User: An arginine on my target sits surrounded by acidic, hydrophobic and even basic side chains from an antibody Fv. The target is a UbiC transcription regulator-associated domain-containing protein from Devosiaceae.

Target sequence: MAADSEGWGMGLQFEVVDLRTDLICASEMVEGAASPEEAARRVLGIDVFRSGKRQDLVARVYWQRRGEPKNMVRLYSRPYFQ

Starting Fv: VH: QVQLQESGPGLVKPSETLSLTCTVSGFSMRPYDLHWVRQAPGKGLEWLGVIDYDGGTTYNTPFTSRLTISVDTSKNQFSLKLSSVTAADTAVYYCAREDLTYFAHWGQGTLVTVSS VL: EIVLTQSPDFQSVTPKEKVTITCRASQSVRKRFHWYQQKPDQSPKLLIKHASTLQSGIPSRFSGSGSGTDFTLTINSLEAEDAATYYCQQDYDIPFTFGQGTKLEIK

In silico complex, binder last:
Amino acid sequence: MAADSEGWGMGLQFEVVDLRTDLICASEMVEGAASPEEAARRVLGIDVFRSGKRQDLVARVYWQRRGEPKNMVRLYSRPYFQ
Amino acid sequence: QVQLQESGPGLVKPSETLSLTCTVSGFSMRPYDLHWVRQAPGKGLEWLGVIDYDGGTTYNTPFTSRLTISVDTSKNQFSLKLSSVTAADTAVYYCAREDLTYFAHWGQGTLVTVSS
Amino acid sequence: EIVLTQSPDFQSVTPKEKVTITCRASQSVRKRFHWYQQKPDQSPKLLIKHASTLQSGIPSRFSGSGSGTDFTLTINSLEAEDAATYYCQQDYDIPFTFGQGTKLEIK
Repeated sequence: MAADSEGWGMGLQFEVVDLRTDLICASEMVEGAASPEEAARRVLGIDVFRSGKRQDLVARVYWQRRGEPKNMVRLYSRPYFQ
Repeated sequence: QVQLQESGPGLVKPSETLSLTCTVSGFSMRPYDLHWVRQAPGKGLEWLGVIDYDGGTTYNTPFTSRLTISVDTSKNQFSLKLSSVTAADTAVYYCAREDLTYFAHWGQGTLVTVSS
Repeated sequence: EIVLTQSPDFQSVTPKEKVTITCRASQSVRKRFHWYQQKPDQSPKLLIKHASTLQSGIPSRFSGSGSGTDFTLTINSLEAEDAATYYCQQDYDIPFTFGQGTKLEIK
């Protein structure tokens, strides 16, 4: 198996901010998730989506590969409806 | 250093299209939602709309038929076009970056006057 | 849309006194609620985020409280440089809305 771009095969670490709580600044680190959605599901215990209504915004997930800018995505508890 | 700067014509005639550009620096546009907010002279702040990473836009209801927000990542710019303007559209126009649900970074604002 | 109503619209205040500005939302916005300061000919400046978290670089005399529908901005010992217009803002739902503003002047 070829090593991934992170070197020794270490998985990406995700910082999950759960926006459902009054402690919005609190976060949890997740290792070994394949995606930010998976990382958020592990922390929040619900399925999450990349788009949705603002009132359904439940998480922000951050990650940063070495030498790259920090990334962030917003995740929603329900998919967007018009 | 995070910076946003509005530019565009300061005077627009009624019925024409107001066109503004926000040039950004000090951050990657990709992970941020980018907003336009305006303020009529002596009045409060009015949210106009937002563009997200996927190019999706959401506009404040009164503007849905007249407003277009777009992004050009190759130029580090996003833009506002407001068609069919009237004197009621005279305002200072701000661009802003949304961080964790709030606006910590704003442009300096540019006054656009709609006058015949 | 969620209407934010500030009180008072205007207040003339003496330096070193405590100032309280309130903002009421027409429906719950939980803690999706922020305060901004705006001086003449300047862009808004974020003071308080998520109802009560002080933004970096803002003096500790500013504080915020509330959740749901009733929110308060407090300036514990007013300084002359605090003369400005203050706006509340919610991001709970689209469209984002701002309060009508509270103008503070120094006596």

How is that arginine held?

Reply: That is target R54, numbering sequentially along each chain. It forms salt bridges with VH E98 and VL D91, rests against VL I94 and F96, and lies near the like charge of VL R32. Every structure and effect here is computed rather than measured, based on how favorable a predicted interface looks.

User: Does VH E98Q leave the target bound more firmly than the starting design does?

Reply: No, less firmly, by prediction. This CDR-H3 swap keeps the side chain's length but removes the charge that pairs with target R54, and the variant has no reliable docking position. The start remains the working design.

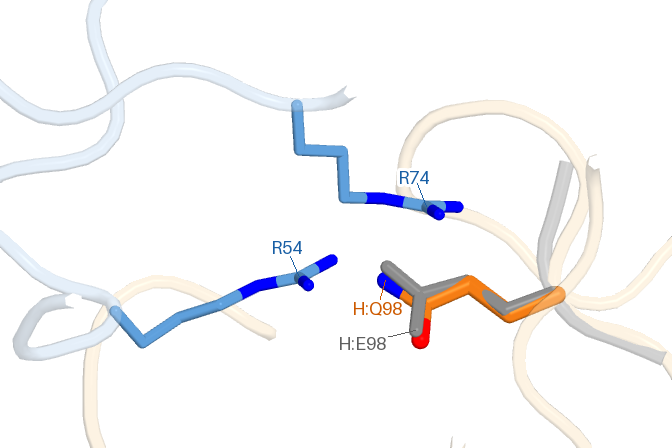
VH E98Q is overlaid on the earlier pose near target R54 and R74, with the old side chain gray, the new one orange and target residues blue. The close-ups each come from a single predicted structure, whose polar contacts are dashed; the text counts only contacts that most of the models share.

User: Does combining VH P31N, D33E and L100I with VL R32W reduce binding?

Reply: Yes, it reduces predicted binding. Beforehand, VH D33 pairs with target R74, VH P31 and L100 only graze the target, and VL R32 sits near target R54. The new contacts are uncertain, and no single swap can be blamed.

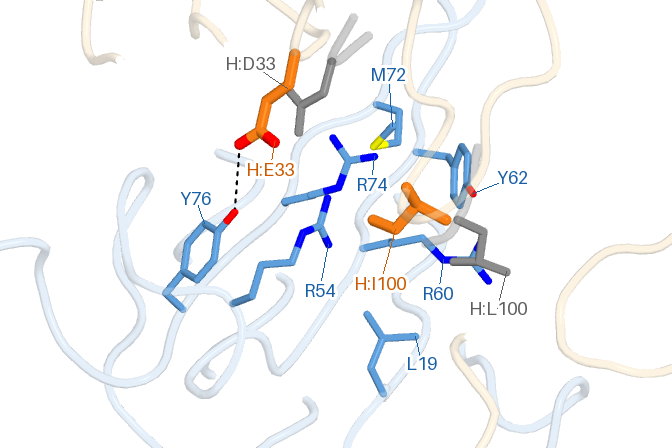
VH L100I and D33E are shown with target residues including L19, R60, Y62 and R74.

User: Is VL R32G alone an improvement?

Reply: No, it's a predicted step backward, with no dependable pose. Removing a positive CDR-L1 charge near target R54 might seem helpful, so the starting contacts don't explain the loss.

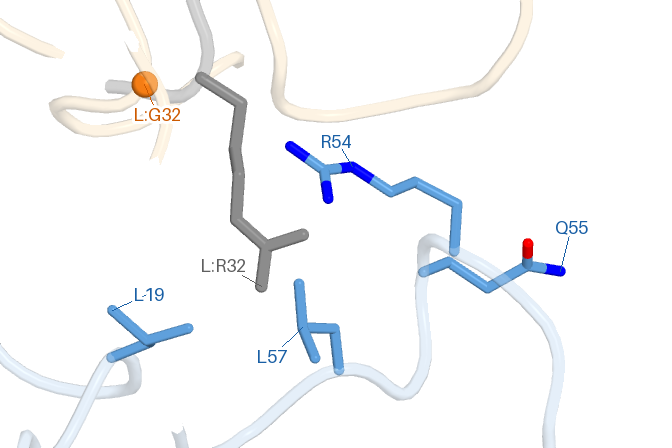
VL R32G is shown with target L19, R54, Q55 and L57.

User: I'm curious whether VH T101R holds the target more firmly.

Reply: No, the modelled hold is weaker. This CDR-H3 threonine just brushes target R54, and the variant cannot be placed with confidence. A long, positive side chain may crowd or repel that arginine.

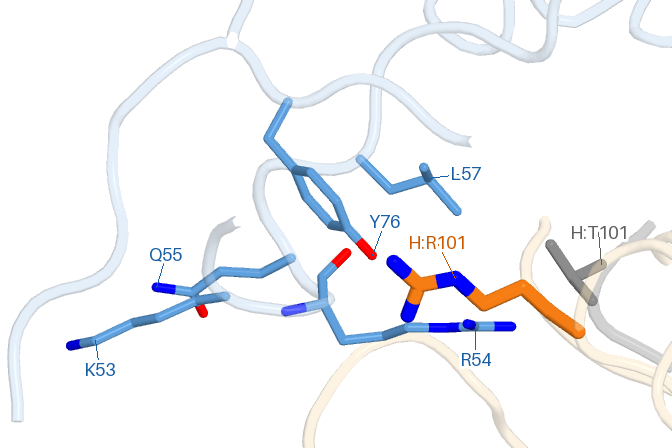
VH T101R is overlaid on the earlier pose near target K53, R54 and Q55.

User: Does VH Y53N reduce binding?

Reply: No, it greatly increases predicted binding. The CDR-H2 tyrosine has no consistent partner, whereas asparagine hydrogen-bonds to target R74 and the backbone of M72, both in a strand. Elsewhere, VH D54 gains a salt bridge with target R74, VH R30 meets target P69, and VH L100 settles against target Y62. The small amide probably lets the loop sit closer than a ring does. This becomes the working design.

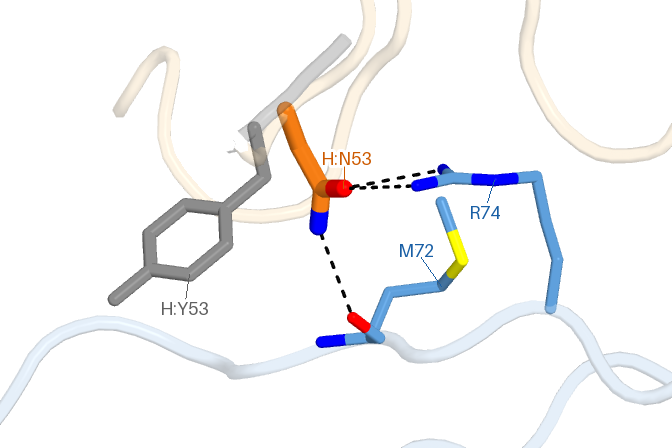
VH Y53N is shown by target M72 and R74, with the old binder overlaid on the new pose.

User: Is VH D54F an improvement over that design?

Reply: No, it's a large step backward in the prediction. Phenylalanine touches target V73 but gives up the salt bridge with R74, and neighboring VH D52 stops packing against that arginine. The hydrophobic contact appears to be a poor trade for the charge pair.

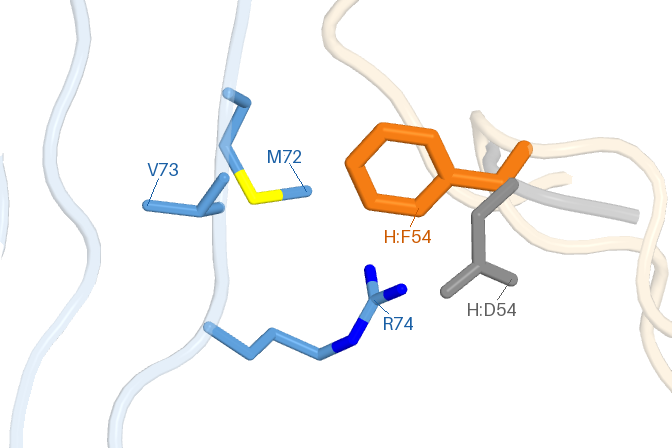
VH D54F is shown with target M72, V73 and R74.

User: Does VH D33N leave the target more firmly bound?

Reply: No, far less firmly, as modelled. In the working design, this CDR-H1 aspartate bridges target R60 and R74. Asparagine is similar in shape but neutral, and leaves the pose uncertain, suggesting that charge matters between these arginines.

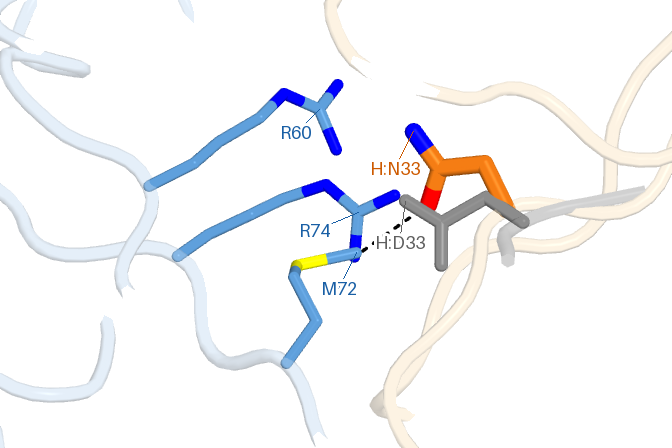
VH D33N is shown with target R60, M72 and R74.

User: Does VL D91W weaken binding?

Reply: Yes, predicted binding falls sharply. This CDR-L3 aspartate holds target R54 through a salt bridge and a backbone hydrogen bond. Tryptophan gives no convincing complex, plausibly because it removes the charge while adding bulk.

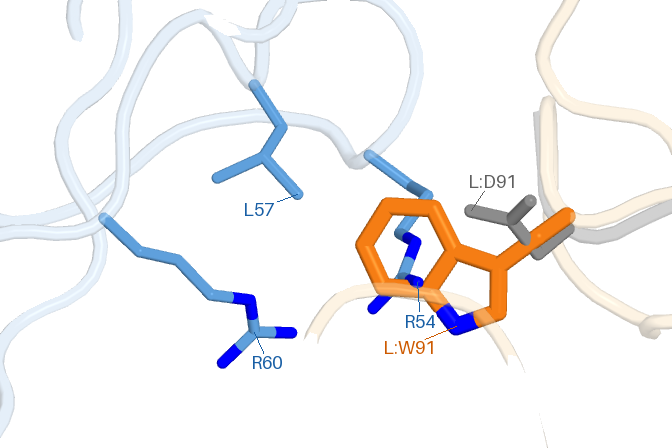
VL D91W is overlaid on the earlier pose near target R54, L57 and R60.

User: Is VH N53F better than the working design?

Reply: No, it's predicted to be much worse. Phenylalanine lies against target M72, but its ring cannot make asparagine's hydrogen bonds. Target R74 also loses its packing with VH D52 and its salt bridge with VH D54. Both tyrosine and phenylalanine trail asparagine, so a ring seems to disrupt this polar network.

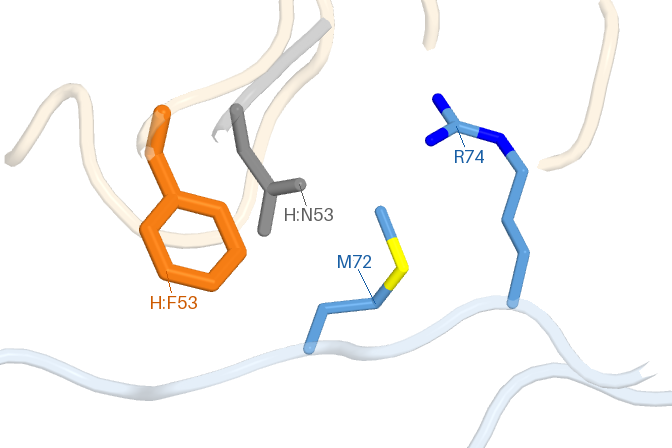
VH N53F is shown with target M72 and R74.

User: I'd like your view on whether VL R32S gives a firmer hold.

Reply: No, the expected hold is far weaker, and the placement is unresolved. In the working design, VL R32 hydrogen-bonds to the backbone of target L57 despite lying near R54. Serine, like glycine, lacks that reach, which may count for more than relieving repulsion.

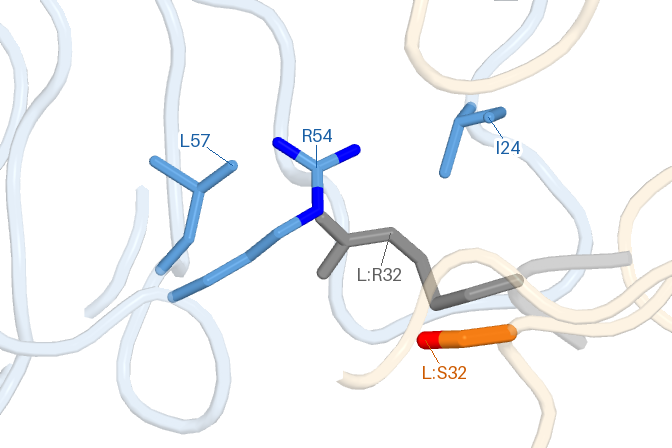
VL R32S is shown with target I24, R54 and L57.

User: Does VH E98D reduce binding?

Reply: Yes, computed binding drops steeply. The glutamate now bridges target R54 and R60, while the aspartate variant finds no trustworthy pose. Aspartate keeps the charge but is a carbon shorter, and glutamine keeps the length without the charge, so this position apparently needs both.

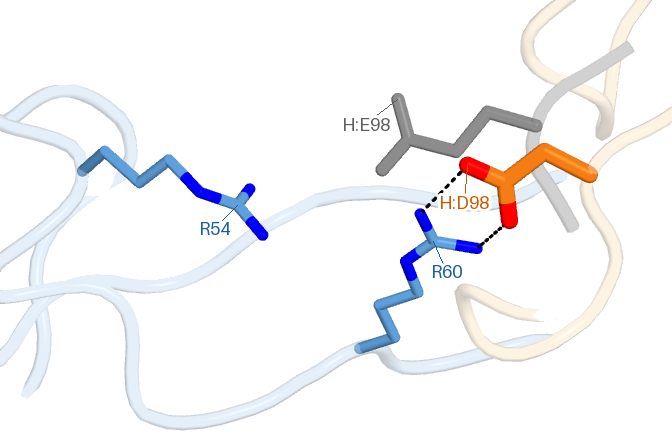
VH E98D is shown with target R54 and R60.

User: Is the VL D91M variant an improvement?

Reply: No, it's a major predicted setback, with no clear binding position. Methionine is slimmer and more flexible than tryptophan, yet equally unable to form a salt bridge with target R54. Lost charge is the likely common problem.

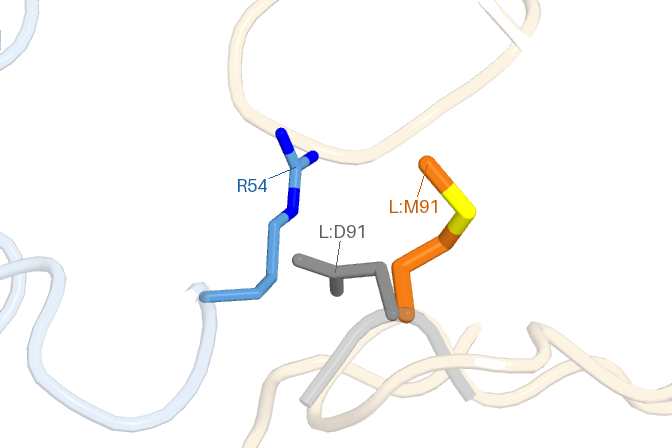
VL D91M is shown with target R54.

User: Does VL D93L make the Fv bind more firmly?

Reply: No, much less firmly, according to the prediction. This CDR-L3 aspartate rests against and hydrogen-bonds to Q55 in a target helix. With leucine the docking is uncertain, perhaps because a nonpolar side chain cannot satisfy the glutamine's amide.

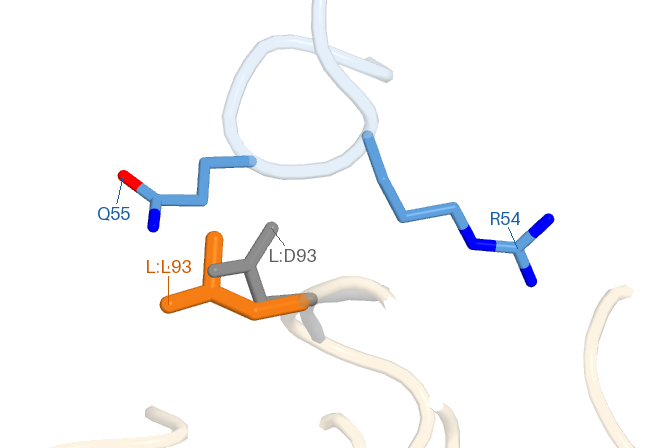
VL D93L is overlaid on the earlier pose near target R54 and Q55.

User: Does VH L100V reduce binding?

Reply: No, it increases modelled binding. The CDR-H3 leucine lies against target V17 and Y62, whereas valine's backbone hydrogen-bonds to target R60. VH R30 also gains packing with target N71, and VL I94 with target R54. The shorter, branched side chain may let the backbone approach more closely. The working design now carries VH Y53N and L100V.

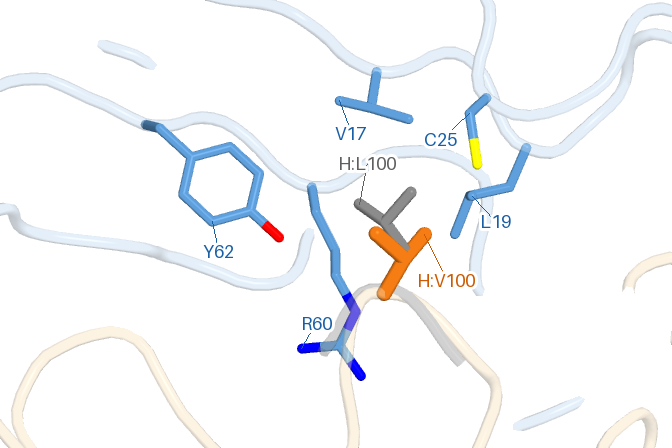
VH L100V is shown with target V17, L19, C25, R60 and Y62.

User: Does VH D33I improve on that?

Reply: No, it's a big step backward, as computed. Isoleucine cannot replace the salt bridges to target R60 and R74, and no reliable pose emerges. As with asparagine, the missing charge is the likely cause.

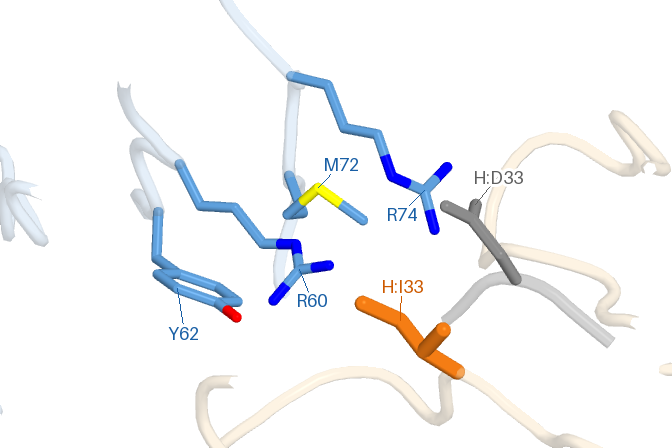
VH D33I is shown with target R60, Y62, M72 and R74.

User: Is the target held more firmly with VH D54I plus VL Q27L, Y92P and D93Y?

Reply: No, far less firmly in the prediction. VH I54 merely grazes target R74, where aspartate forms a salt bridge. At target Q55, VL P92 keeps the backbone hydrogen bond but loses the packing, while VL Y93 keeps the packing but loses its hydrogen bond. VL position 27 has no stable contact either way, and VH N53 gains packing with target M72. The lost polar contacts are plausible causes, but the swaps' effects can't be separated.

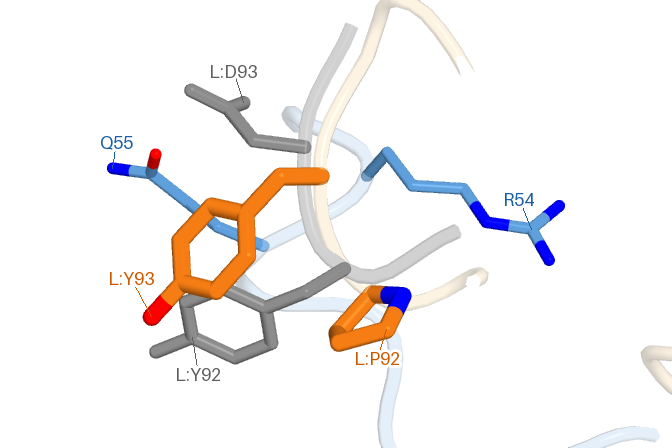
VL Y92P and D93Y are shown with target R54 and Q55.

User: Does VH R30K reduce binding?

Reply: No, predicted binding holds about level. At this CDR-H1 position, lysine retains the contact with target P69 and the hydrogen bond to N71, though not arginine's packing against K70 and N71. Either long, basic side chain seems adequate, and the working design keeps arginine.

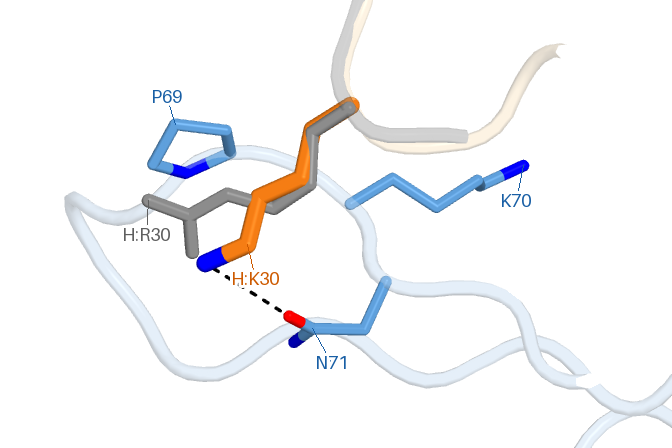
VH R30K is shown with target P69, K70 and N71.

User: Is VH D52F with VL R30Y, K31R and I94D an improvement?

Reply: Yes, a predicted improvement. VH F52 still lies against target R74, though without aspartate's salt bridge. VL Y30 rests on target T21, where arginine only skims R20, and VL position 31 trades packing on target D22 for a faint touch of T21. VL D94 packs against target R54 as isoleucine does, and VL H50 gains contact with target C25. A ring beside one arginine and an acid near another could both help, but no swap is tested alone. All four enter the working design.

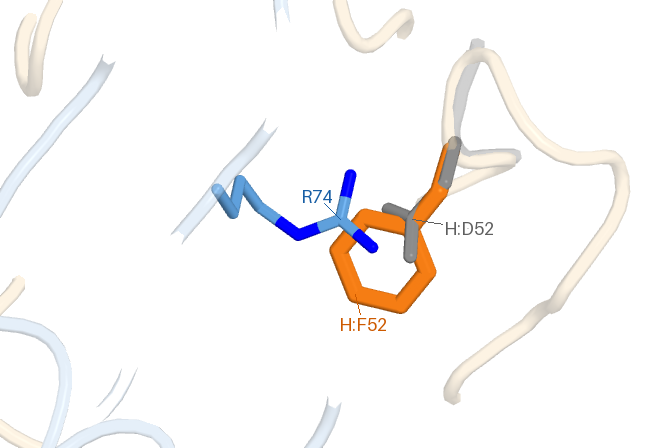
VH D52F is shown with target R74.

User: Which design comes out best overall?

Reply: That one, which is predicted to bind far better than the start. It carries VH D52F, Y53N and L100V with VL R30Y, K31R and I94D.

Its sequence: VH: QVQLQESGPGLVKPSETLSLTCTVSGFSMRPYDLHWVRQAPGKGLEWLGVIFNDGGTTYNTPFTSRLTISVDTSKNQFSLKLSSVTAADTAVYYCAREDVTYFAHWGQGTLVTVSS VL: EIVLTQSPDFQSVTPKEKVTITCRASQSVYRRFHWYQQKPDQSPKLLIKHASTLQSGIPSRFSGSGSGTDFTLTINSLEAEDAATYYCQQDYDDPFTFGQGTKLEIK

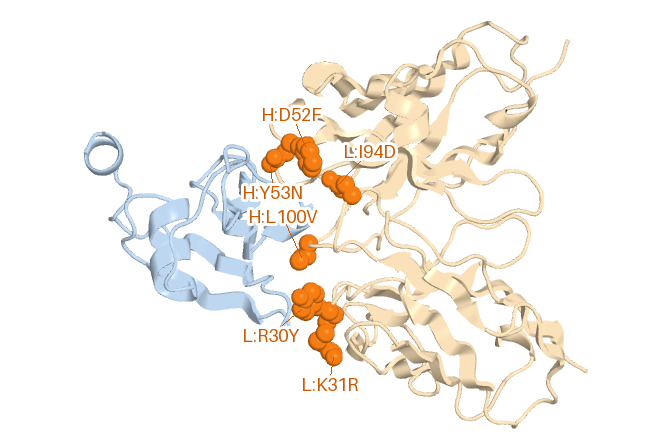
The whole final complex shows the target in pale blue and the binder in pale orange, with side chains that differ from the start as orange spheres.

User: What does this target want from a binder?

Reply: The predictions favor acids placed precisely against its arginines: VH D33 between target R60 and R74, VH E98 reaching target R54 and R60, VH D54 at target R74, and VL D91 at target R54. They also favor compact neighbors, with asparagine at VH 53 for hydrogen bonding and valine over leucine at VH 100. Aspartate at VL 93 fares better than leucine, and either arginine or lysine serves at VH 30. Aromatics at VH 52 and VL 30, arginine at VL 31 and aspartate at VL 94 are supported only as a group.

The predictions argue against neutralizing the anchoring acids, shortening VH E98, putting a ring at VH 53 or adding arginine at VH 101. They also favor keeping VL R32, even though it sits beside a like charge on the target.